Engineer: Let's set out the two chains first.
Target, the transposase IS200-like domain-containing protein from Candidatus Shapirobacteria: MVLRERKLNRWNNWDYSGVGWYFVTIGAREKGNILGNITVGCRHACTVQVKLNRMGEIVDECWKEIPNHFKNVELDEYIVMPDHVHGIIVVGNRHVENVVGNRHACSVRVWGNDACFVRRNVQLLPTIIGSFKSASSKMIHWTGRNEFEWHKSYHDRIIRNEKELENVRRYIKNNPMNWGK
Binder, the 69-residue starting design: MDWVDKVKDPDLREELKELVKEIEELNKKGEDKSFLEMVFLKNLEIFSESEEEYKEIKKEFEEFLKRIQ

The predicted pose of the binder on its target:
């Protein structure tokens, strides 16, 4: 699977860049128990979980809403941690043809144009993350927590194959057990 | 930065090199490096080709962090 060698389609102005499965990390500017805290999830102390506070619940809701604001975007595993979010964002459904008169490698639907034949900078992930940060910050500030800010940048890495996807999913699921280490 | 060159996967290697450079820049400014440190370690844990590579590079990274203190 060749995920990092996408080139512009020979047809005029079509750009396939940005399609893929992305492991994203977004951190709060401040560290610590900002969005919630780690708790023991069972009476036998066998489960470690994140108990989200009001800000963390807002973040969780905003994350879940991402597919409602962006066409051809899906969510895989994610977790809201006390001072960061890890998640997998799927841009342009894996190997799905979804445009009229189109190519198998593109899952972006563009009104008024066939098969994404429009020249443009299709860097959807920065737009998705920017929208998420903006909405969550605004809602958090409405609760009176005006000091909350996200870290200026975020980190993403494309997931190249099923083995990496499995490893990322496992990392996300185990992340609460590693908090504070 | 020669210890990062030991990372076998070229994509991971380049990303980790970028992270080290960014960490050094934050260190020069006296700014918080903890986010990028977390990113470095998580990418290394997830995307290393072996447990031995992860452990070796993690040790080198921790020594690097001590040196720039």
């Amino acid at each position: 699977m060749v995920l990092r060698e996408r080139k512009l389609n020979r047809w005029n102005n079509w750009d396939y860049s940005g399609v893929g499965w992305y492991f994203v990390t977004i951190g709060a500017r401040e560290k610590g128990n900002i969005l919630g805290n780690i708790t023991v999830g069972c009476r036998h102390a066998c489960t470690v979980q994140v108990k989200l506070n009001r800000m963390g619940e807002i973040v969780d809701e905003c994350w879940k809403e991402i597919p409602n604001h962006f066409k051809n975007v899906e969510l895989d595993e994610y977790i809201v941690m006390p001072d960061h979010v890890h998640g997998i964002i799927v841009v342009g459904n894996r190997h799905v043809e979804n445009v009229v008169g189109n190519r198998h490698a593109c899952s972006v639907r563009v009104w008024g144009n066939d098969a994404c034949f429009v020249r443009r900078n299709v860097q959807l992930l920065p737009t998705i993350i920017g929208s998420f940060k903006s909405a969550s910050s605004k809602m958090i500030h409405w609760t009176g927590r005006n000091e909350f800010e996200w870290h200026k940048s975020y980190h993403d890495r494309i997931i190249r194959n099923e083995k990496e996807l499995e490893n990322v999913r496992r990392y996300i699921k185990n992340n609460p057990m590693n908090w504070g280490k | 930065m020669d210890w990062v060159d030991k990372v076998k996967d070229p994509d991971l290697r380049e990303e980790l090199k970028e992270l080290v450079k960014e960490i050094e820049e934050l260190n020069k400014k006296g700014e918080d490096k903890s986010f990028l440190e977390m990113v470095f370690l998580k990418n290394l844990e997830i995307f290393s080709e072996s447990e031995e590579e992860y452990k070796e590079i993690k040790k080198e990274f921790e020594e690097f962090l001590k040196r720039i203190q």
What does the binding site look like?

Analyst: It is mixed. On the target, strand residues F23, T25, I26 and G27 and helix residues V168 and Y171 offer greasy and aromatic surface, while R4, R157 and R160 bring positive charge and H155 sits among them. The binder meets this with two helices. Helix 2 and the loop before it carry acids: D9 and D11 pair with the target's R160, and E15 with its R157. Helix 3 supplies F35, M38, V39, I46 and F47 for packing. The structures and the effects on binding are all computed, taken from a prediction model's scoring of the interface, not from measurements.

Engineer: The first edit is E15→D, in helix 2. E15 hydrogen-bonds to the target's H155 and forms a salt bridge with its R157. What does a shorter acid do?

Analyst: It brings a predicted gain, so D15 is carried forward. D15 keeps both of E15's contacts, while binder K42 and N43 each lose one nearby. The contacts therefore don't explain the improvement; they show only that the shorter acid still reaches.

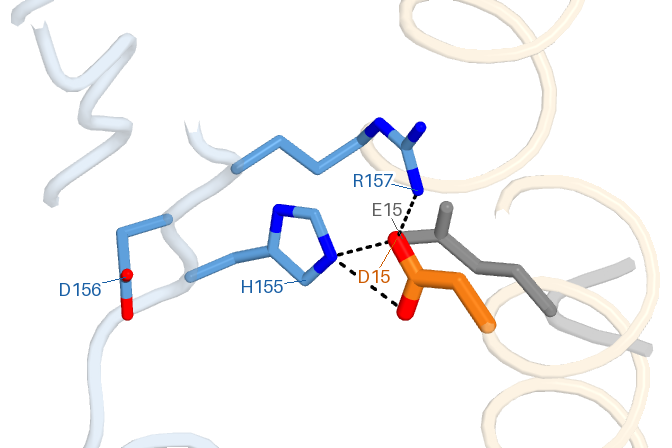
E15→D with the target's H155, D156 and R157; the old side chain is gray, the new one orange and the target's residues blue. In every panel, a dashed line is a polar contact in that particular model; some don't hold up in repeat predictions, and the text doesn't count them.

Engineer: Next is F47→Y in helix 3. F47 packs on the target's F23, R157, E164 and V168. How does adding a hydroxyl to the ring fare?

Analyst: Computed binding goes down sharply, and F47 stays. Y47 still packs on R157 and E164 but loses F23 and V168, the two hydrophobic partners. The likely reason is that the added polar group suits that greasy part of the pocket poorly.

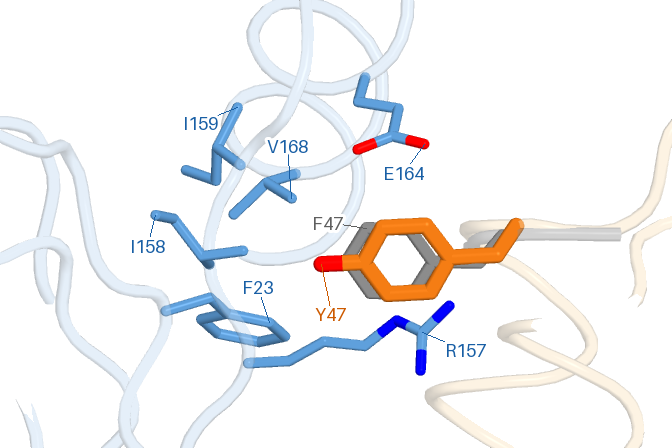
F47→Y beside the target's F23, R157, E164 and V168.

Engineer: L19→F, in helix 2, enlarges a side chain that packs on the target's H155. Does it help?

Analyst: No, the calculation strongly disfavors it, and L19 is kept. F19 also packs on H155, but D15 loses its hydrogen bond to that same histidine, and D11 and L12 lose contacts with R157. The larger ring probably disturbs its neighbors.

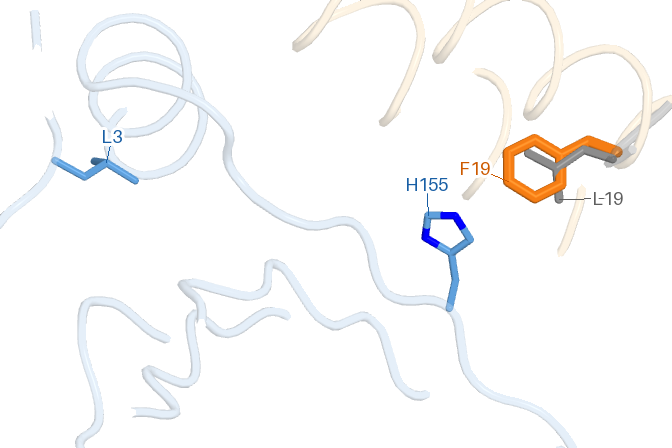
L19→F near the target's L3 and H155.

Engineer: Now M38→Y in helix 3. M38 packs on the target's T25 and H84. What happens with an aromatic that can also hydrogen-bond?

Analyst: The mutant underperforms the running best in silico, by a plain margin, so M38 remains. Y38 gains hydrogen bonds to H84, H86 and Y171 and packs on both histidines, but T25 is no longer among its contacts. More hydrogen bonds don't bring a better prediction here, and the contacts don't say why.

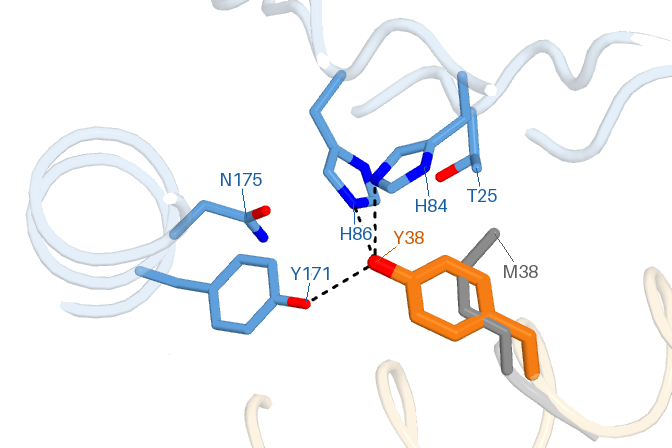
M38→Y with the target's T25, H84, H86 and Y171.

Engineer: I46→R puts a long, charged side chain in the middle of helix 3. I46 packs on the target's F23, N167, V168 and Y171. What is the result?

Analyst: A large predicted loss; I46 stays. The model can't place R46 dependably, so no new contact can be credited to it. A positive charge is probably a poor replacement for a greasy side chain among F23, V168 and Y171.

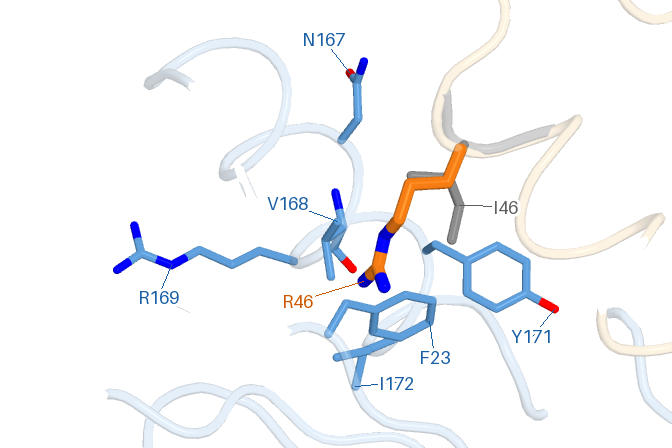
I46→R laid onto the earlier design's pose, with the target's F23, N167, V168 and Y171.

Engineer: Back to helix 2 with D15→Y. D15 hydrogen-bonds to the target's H155 and pairs with R157. Can an aromatic take over?

Analyst: The modelled interface deteriorates badly, and D15 is retained. Y15 makes only weak contact with H155, D156 and R157. Elsewhere, binder E22 and L36 pick up contacts with H155, without making up the difference. Losing the negative charge opposite R157 is the likely cause.

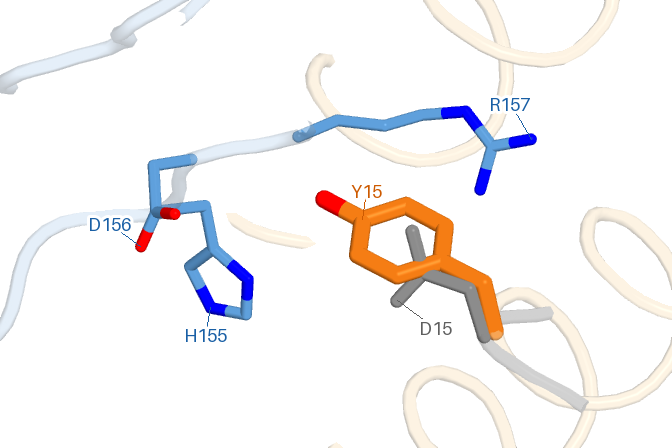
D15→Y near the target's H155, D156 and R157.

Engineer: F47→M returns to the position that packs on the target's F23, R157, E164 and V168, this time with a flexible hydrophobic chain. How does it compare?

Analyst: It falls far below the running best in silico, so F47 stays again. M47 holds on to R157 and E164 but not F23 or V168, and D11, L12 and D15 each lose a contact too. Being hydrophobic is apparently not enough; the flat aromatic ring seems to matter.

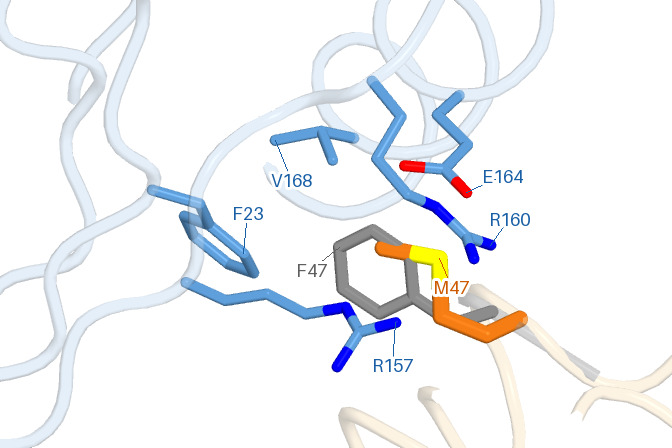
F47→M with the target's F23, R157, E164 and V168.

Engineer: N43→A trims a polar side chain in helix 3. N43 makes only faint contact with the target's F23, H155 and R157. Is it needed?

Analyst: The prediction says so: the mutant scores far worse, and N43 is kept. A43 has no dependable placement in the model. Such a large drop is more than N43's weak contacts explain, though alanine does remove a polar group that hydrogen-bonds to H155 in some of the models.

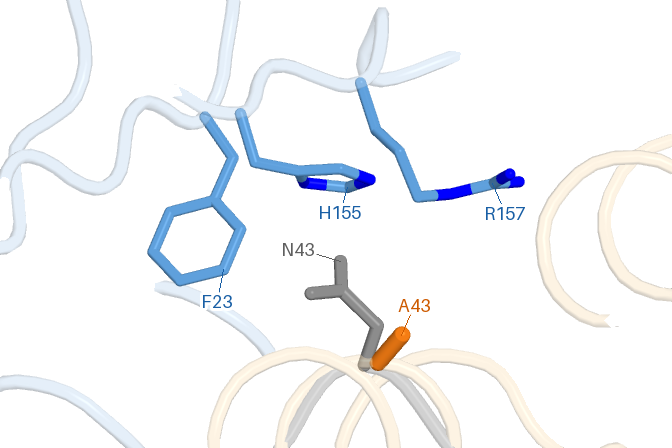
N43→A laid onto the earlier design's pose, with the target's F23, H155 and R157.

Engineer: D15→N keeps nearly the same size and shape but removes the charge. D15 still has its hydrogen bond to the target's H155 and its salt bridge with R157. What changes?

Analyst: Computed binding drops steeply, and D15 stays. N15 only grazes H155 and R157. Since size hardly changes, the negative charge is probably what counts beside R157.

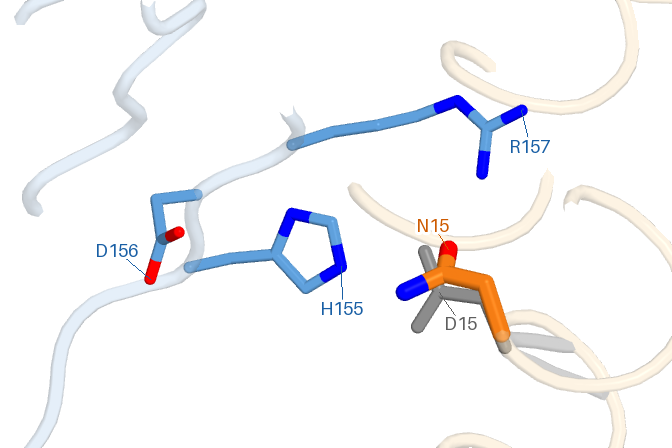
D15→N beside the target's H155, D156 and R157.

Engineer: F35→N, in helix 3, swaps a ring for a small polar group. F35 packs on the target's T25, I26, G27 and H151. How does that turn out?

Analyst: It is heavily disfavored by the calculation, and F35 remains. N35 hydrogen-bonds to the target's K31, but the packing is gone. One polar contact probably can't replace that much hydrophobic surface.

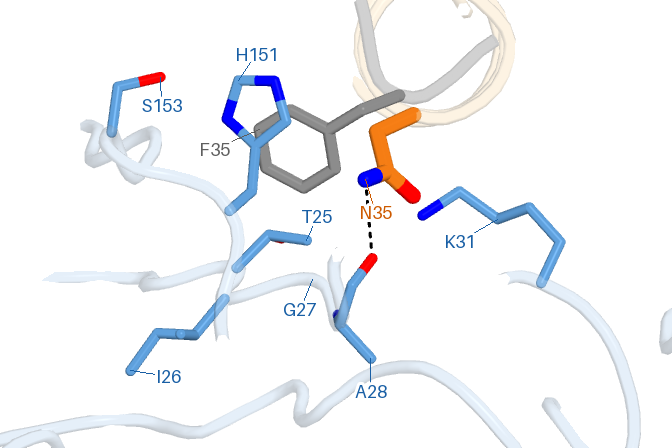
F35→N with the target's T25, I26, G27, K31 and H151.

Engineer: L36→V is a modest trim in helix 3, where L36 has no lasting contact with the target. Does it register?

Analyst: Hardly. The prediction is essentially level with the running best, so L36 stays. V36 finds no lasting contact either, which fits the flat result, although K42 and N43 each pick up one nearby.

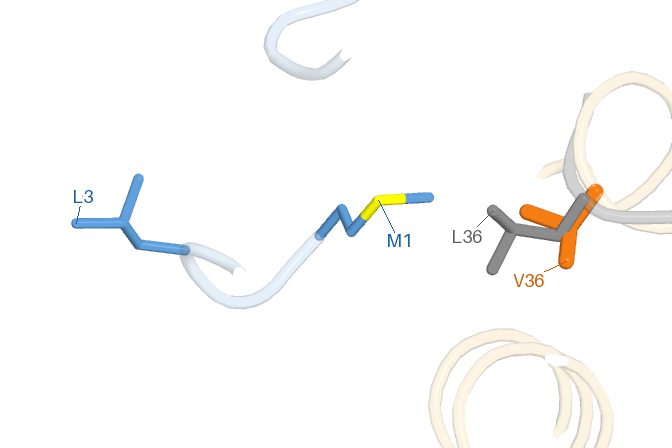
L36→V near the target's M1 and L3.

Engineer: M38→Q keeps a long, flexible chain but makes its end polar. M38 packs on the target's T25 and H84. What follows?

Analyst: A large predicted loss, and M38 is kept. Q38 has only a passing contact with K31. A new salt bridge from binder E22 to the target's R4 doesn't rescue the score. The likely problem is a polar end where a hydrophobic one had packed.

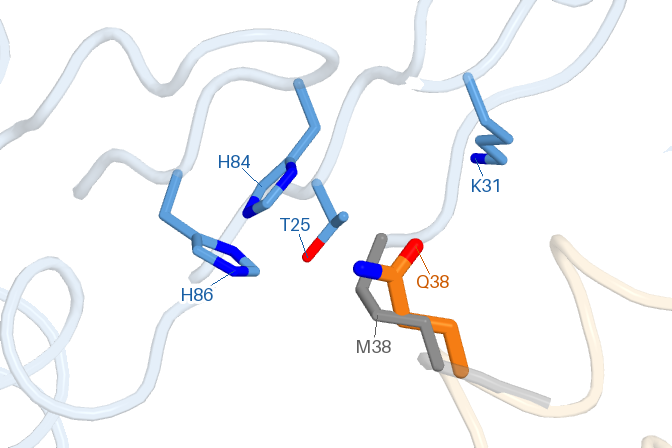
M38→Q with the target's T25, K31, H84 and H86.

Engineer: L36→Y puts a large aromatic where L36 has no lasting contact with the target. Does it find something to hold?

Analyst: It does, and the mutant outperforms the running best in silico; Y36 is carried forward. The new side chain packs on the target's H151 and hydrogen-bonds to S153. Its size and its hydroxyl probably both help it use surface that leucine leaves untouched.

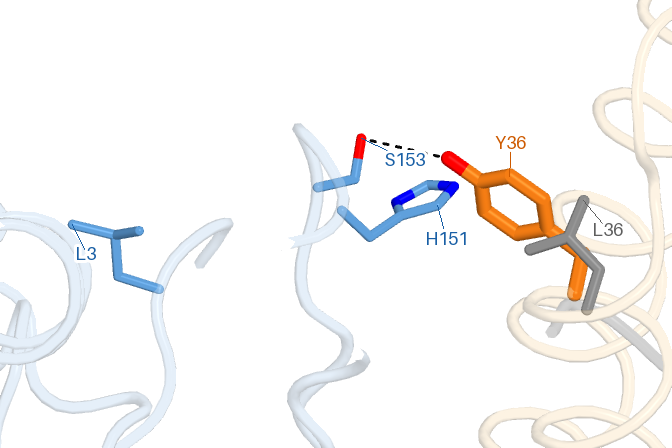
L36→Y with the target's L3, H151 and S153.

Engineer: K42→S cuts a long, charged side chain in helix 3 down to a small one. K42 packs on the target's Y171 and hydrogen-bonds to it. What is the effect?

Analyst: The modelled interface improves, so S42 joins D15 and Y36 in the running best. S42 still packs on Y171 but gives up the hydrogen bond. Around it, F35 gains packing on I26, and I46 gains a hydrogen bond from its backbone to N167. Perhaps the smaller side chain lets its neighbors settle, but that is only an inference.

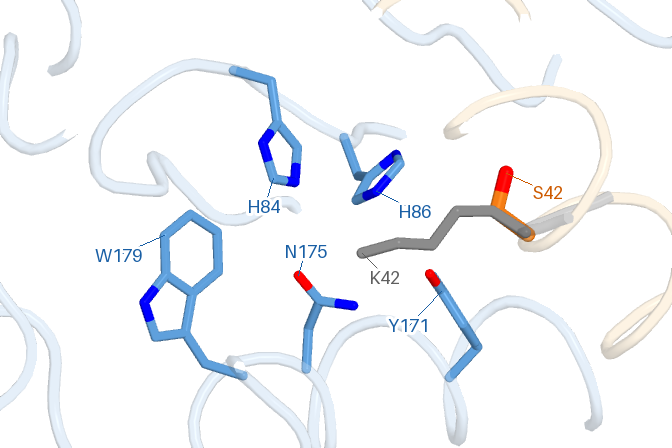
K42→S near the target's H84, H86 and Y171.

Engineer: D15→F tests another aromatic in helix 2. In the running best, D15 pairs with the target's R4 and R157 and hydrogen-bonds to H155. Does packing make up for charge here?

Analyst: Not according to the prediction, which is plainly worse, and D15 stays. F15 packs on H155 and R157, and L19 and F35 also gain packing on H155. Even so, the salt bridges from position 15 are gone, which is the probable reason.

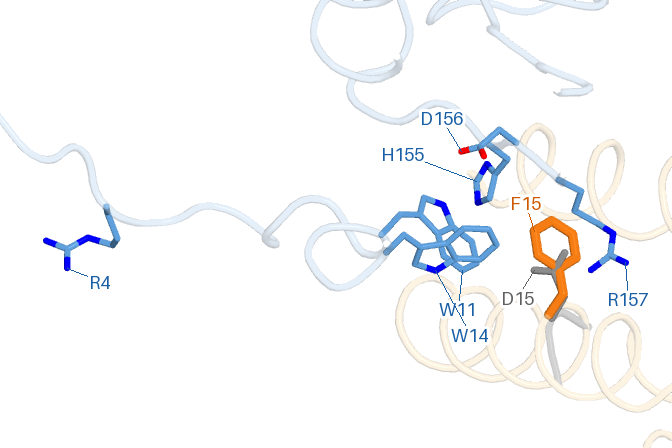
D15→F with the target's R4, H155, D156 and R157.

Engineer: F47→K places a positive charge where F47 packs on the target's F23, R157, E164 and V168. Could it pair with E164?

Analyst: It barely brushes E164, and the calculation puts the mutant far below the running best; F47 is kept. D9 and D11 also lose their salt bridges with R160 and R157. A charged chain can't replace the ring's packing, and the target's R157 is probably an unwelcome neighbor for it.

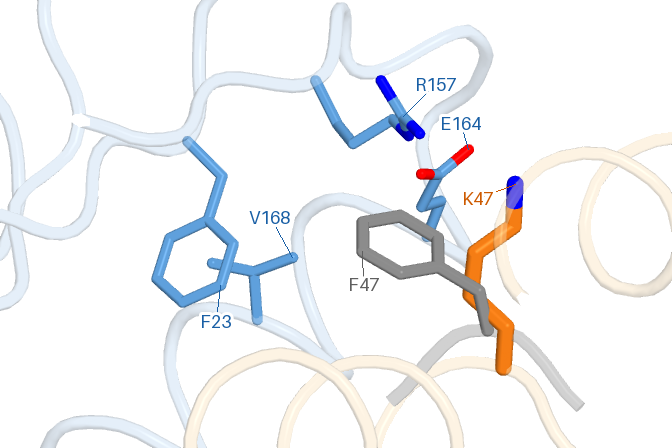
F47→K with the target's F23, R157, E164 and V168.

Engineer: S42→D adds a negative charge to the position where S42 packs on the target's Y171. Where does that land?

Analyst: Level with the running best, so S42 stays. D42 keeps the packing on Y171 and adds hydrogen bonds to H86 and Y171, yet the prediction doesn't move. The contacts don't show why.

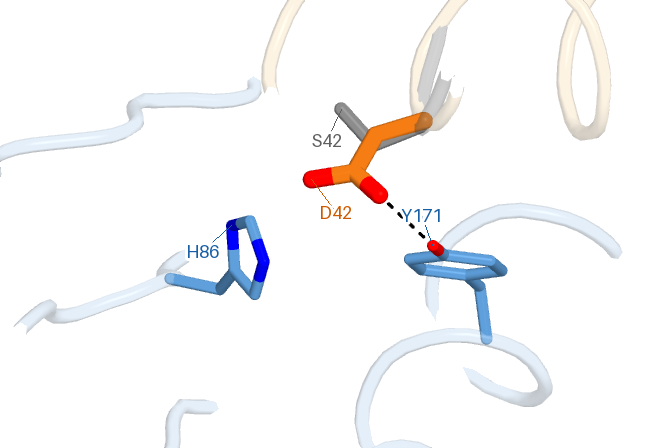
S42→D with the target's H86 and Y171.

Engineer: Which design comes out on top?

Analyst: The one carrying E15→D/L36→Y/K42→S, which is predicted to bind far better than the start.
Best design: MDWVDKVKDPDLREDLKELVKEIEELNKKGEDKSFYEMVFLSNLEIFSESEEEYKEIKKEFEEFLKRIQ

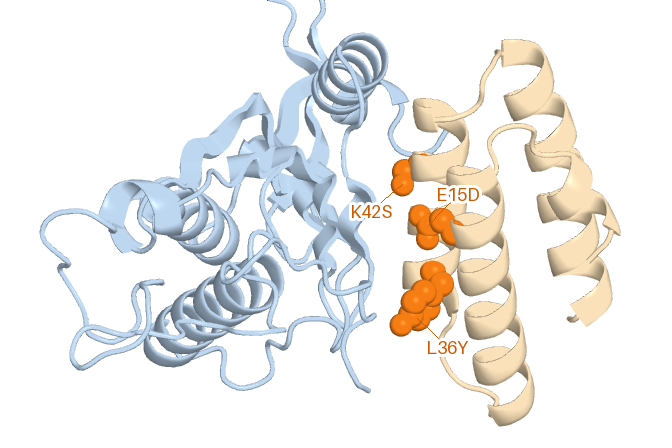
The whole final complex, target pale blue and binder pale orange, with the side chains that differ from the start as orange spheres.

Engineer: So what does this target want from a binder?

Analyst: The predictions favor a greasy, aromatic core flanked by acids. At 47, phenylalanine is the clear preference: tyrosine, methionine and lysine all fall far behind. F35 and I46 also appear to need hydrophobic side chains, though each was tested with only one replacement, asparagine and arginine respectively. M38 is favored over both tyrosine and glutamine, so extra polar contacts there are no substitute.

Facing R157, position 15 wants a negative charge, and aspartate is predicted to beat glutamate. Asparagine, tyrosine and phenylalanine all lose ground. D9, D11 and E18 also pair with the target's arginines in the best model, but no edit tests them.

At 36, a tyrosine that reaches H151 and S153 is favored, while valine changes little. At 42, serine is favored over lysine, and aspartate does equally well, so a long side chain seems unnecessary. L19 is best left unenlarged, judging by phenylalanine, and N43 is best left in place, though its contacts don't fully explain why.

What to avoid, then, is polar or charged groups in the hydrophobic core, and loss of the acid beside R157. Whether any of these designs really binds is still unknown.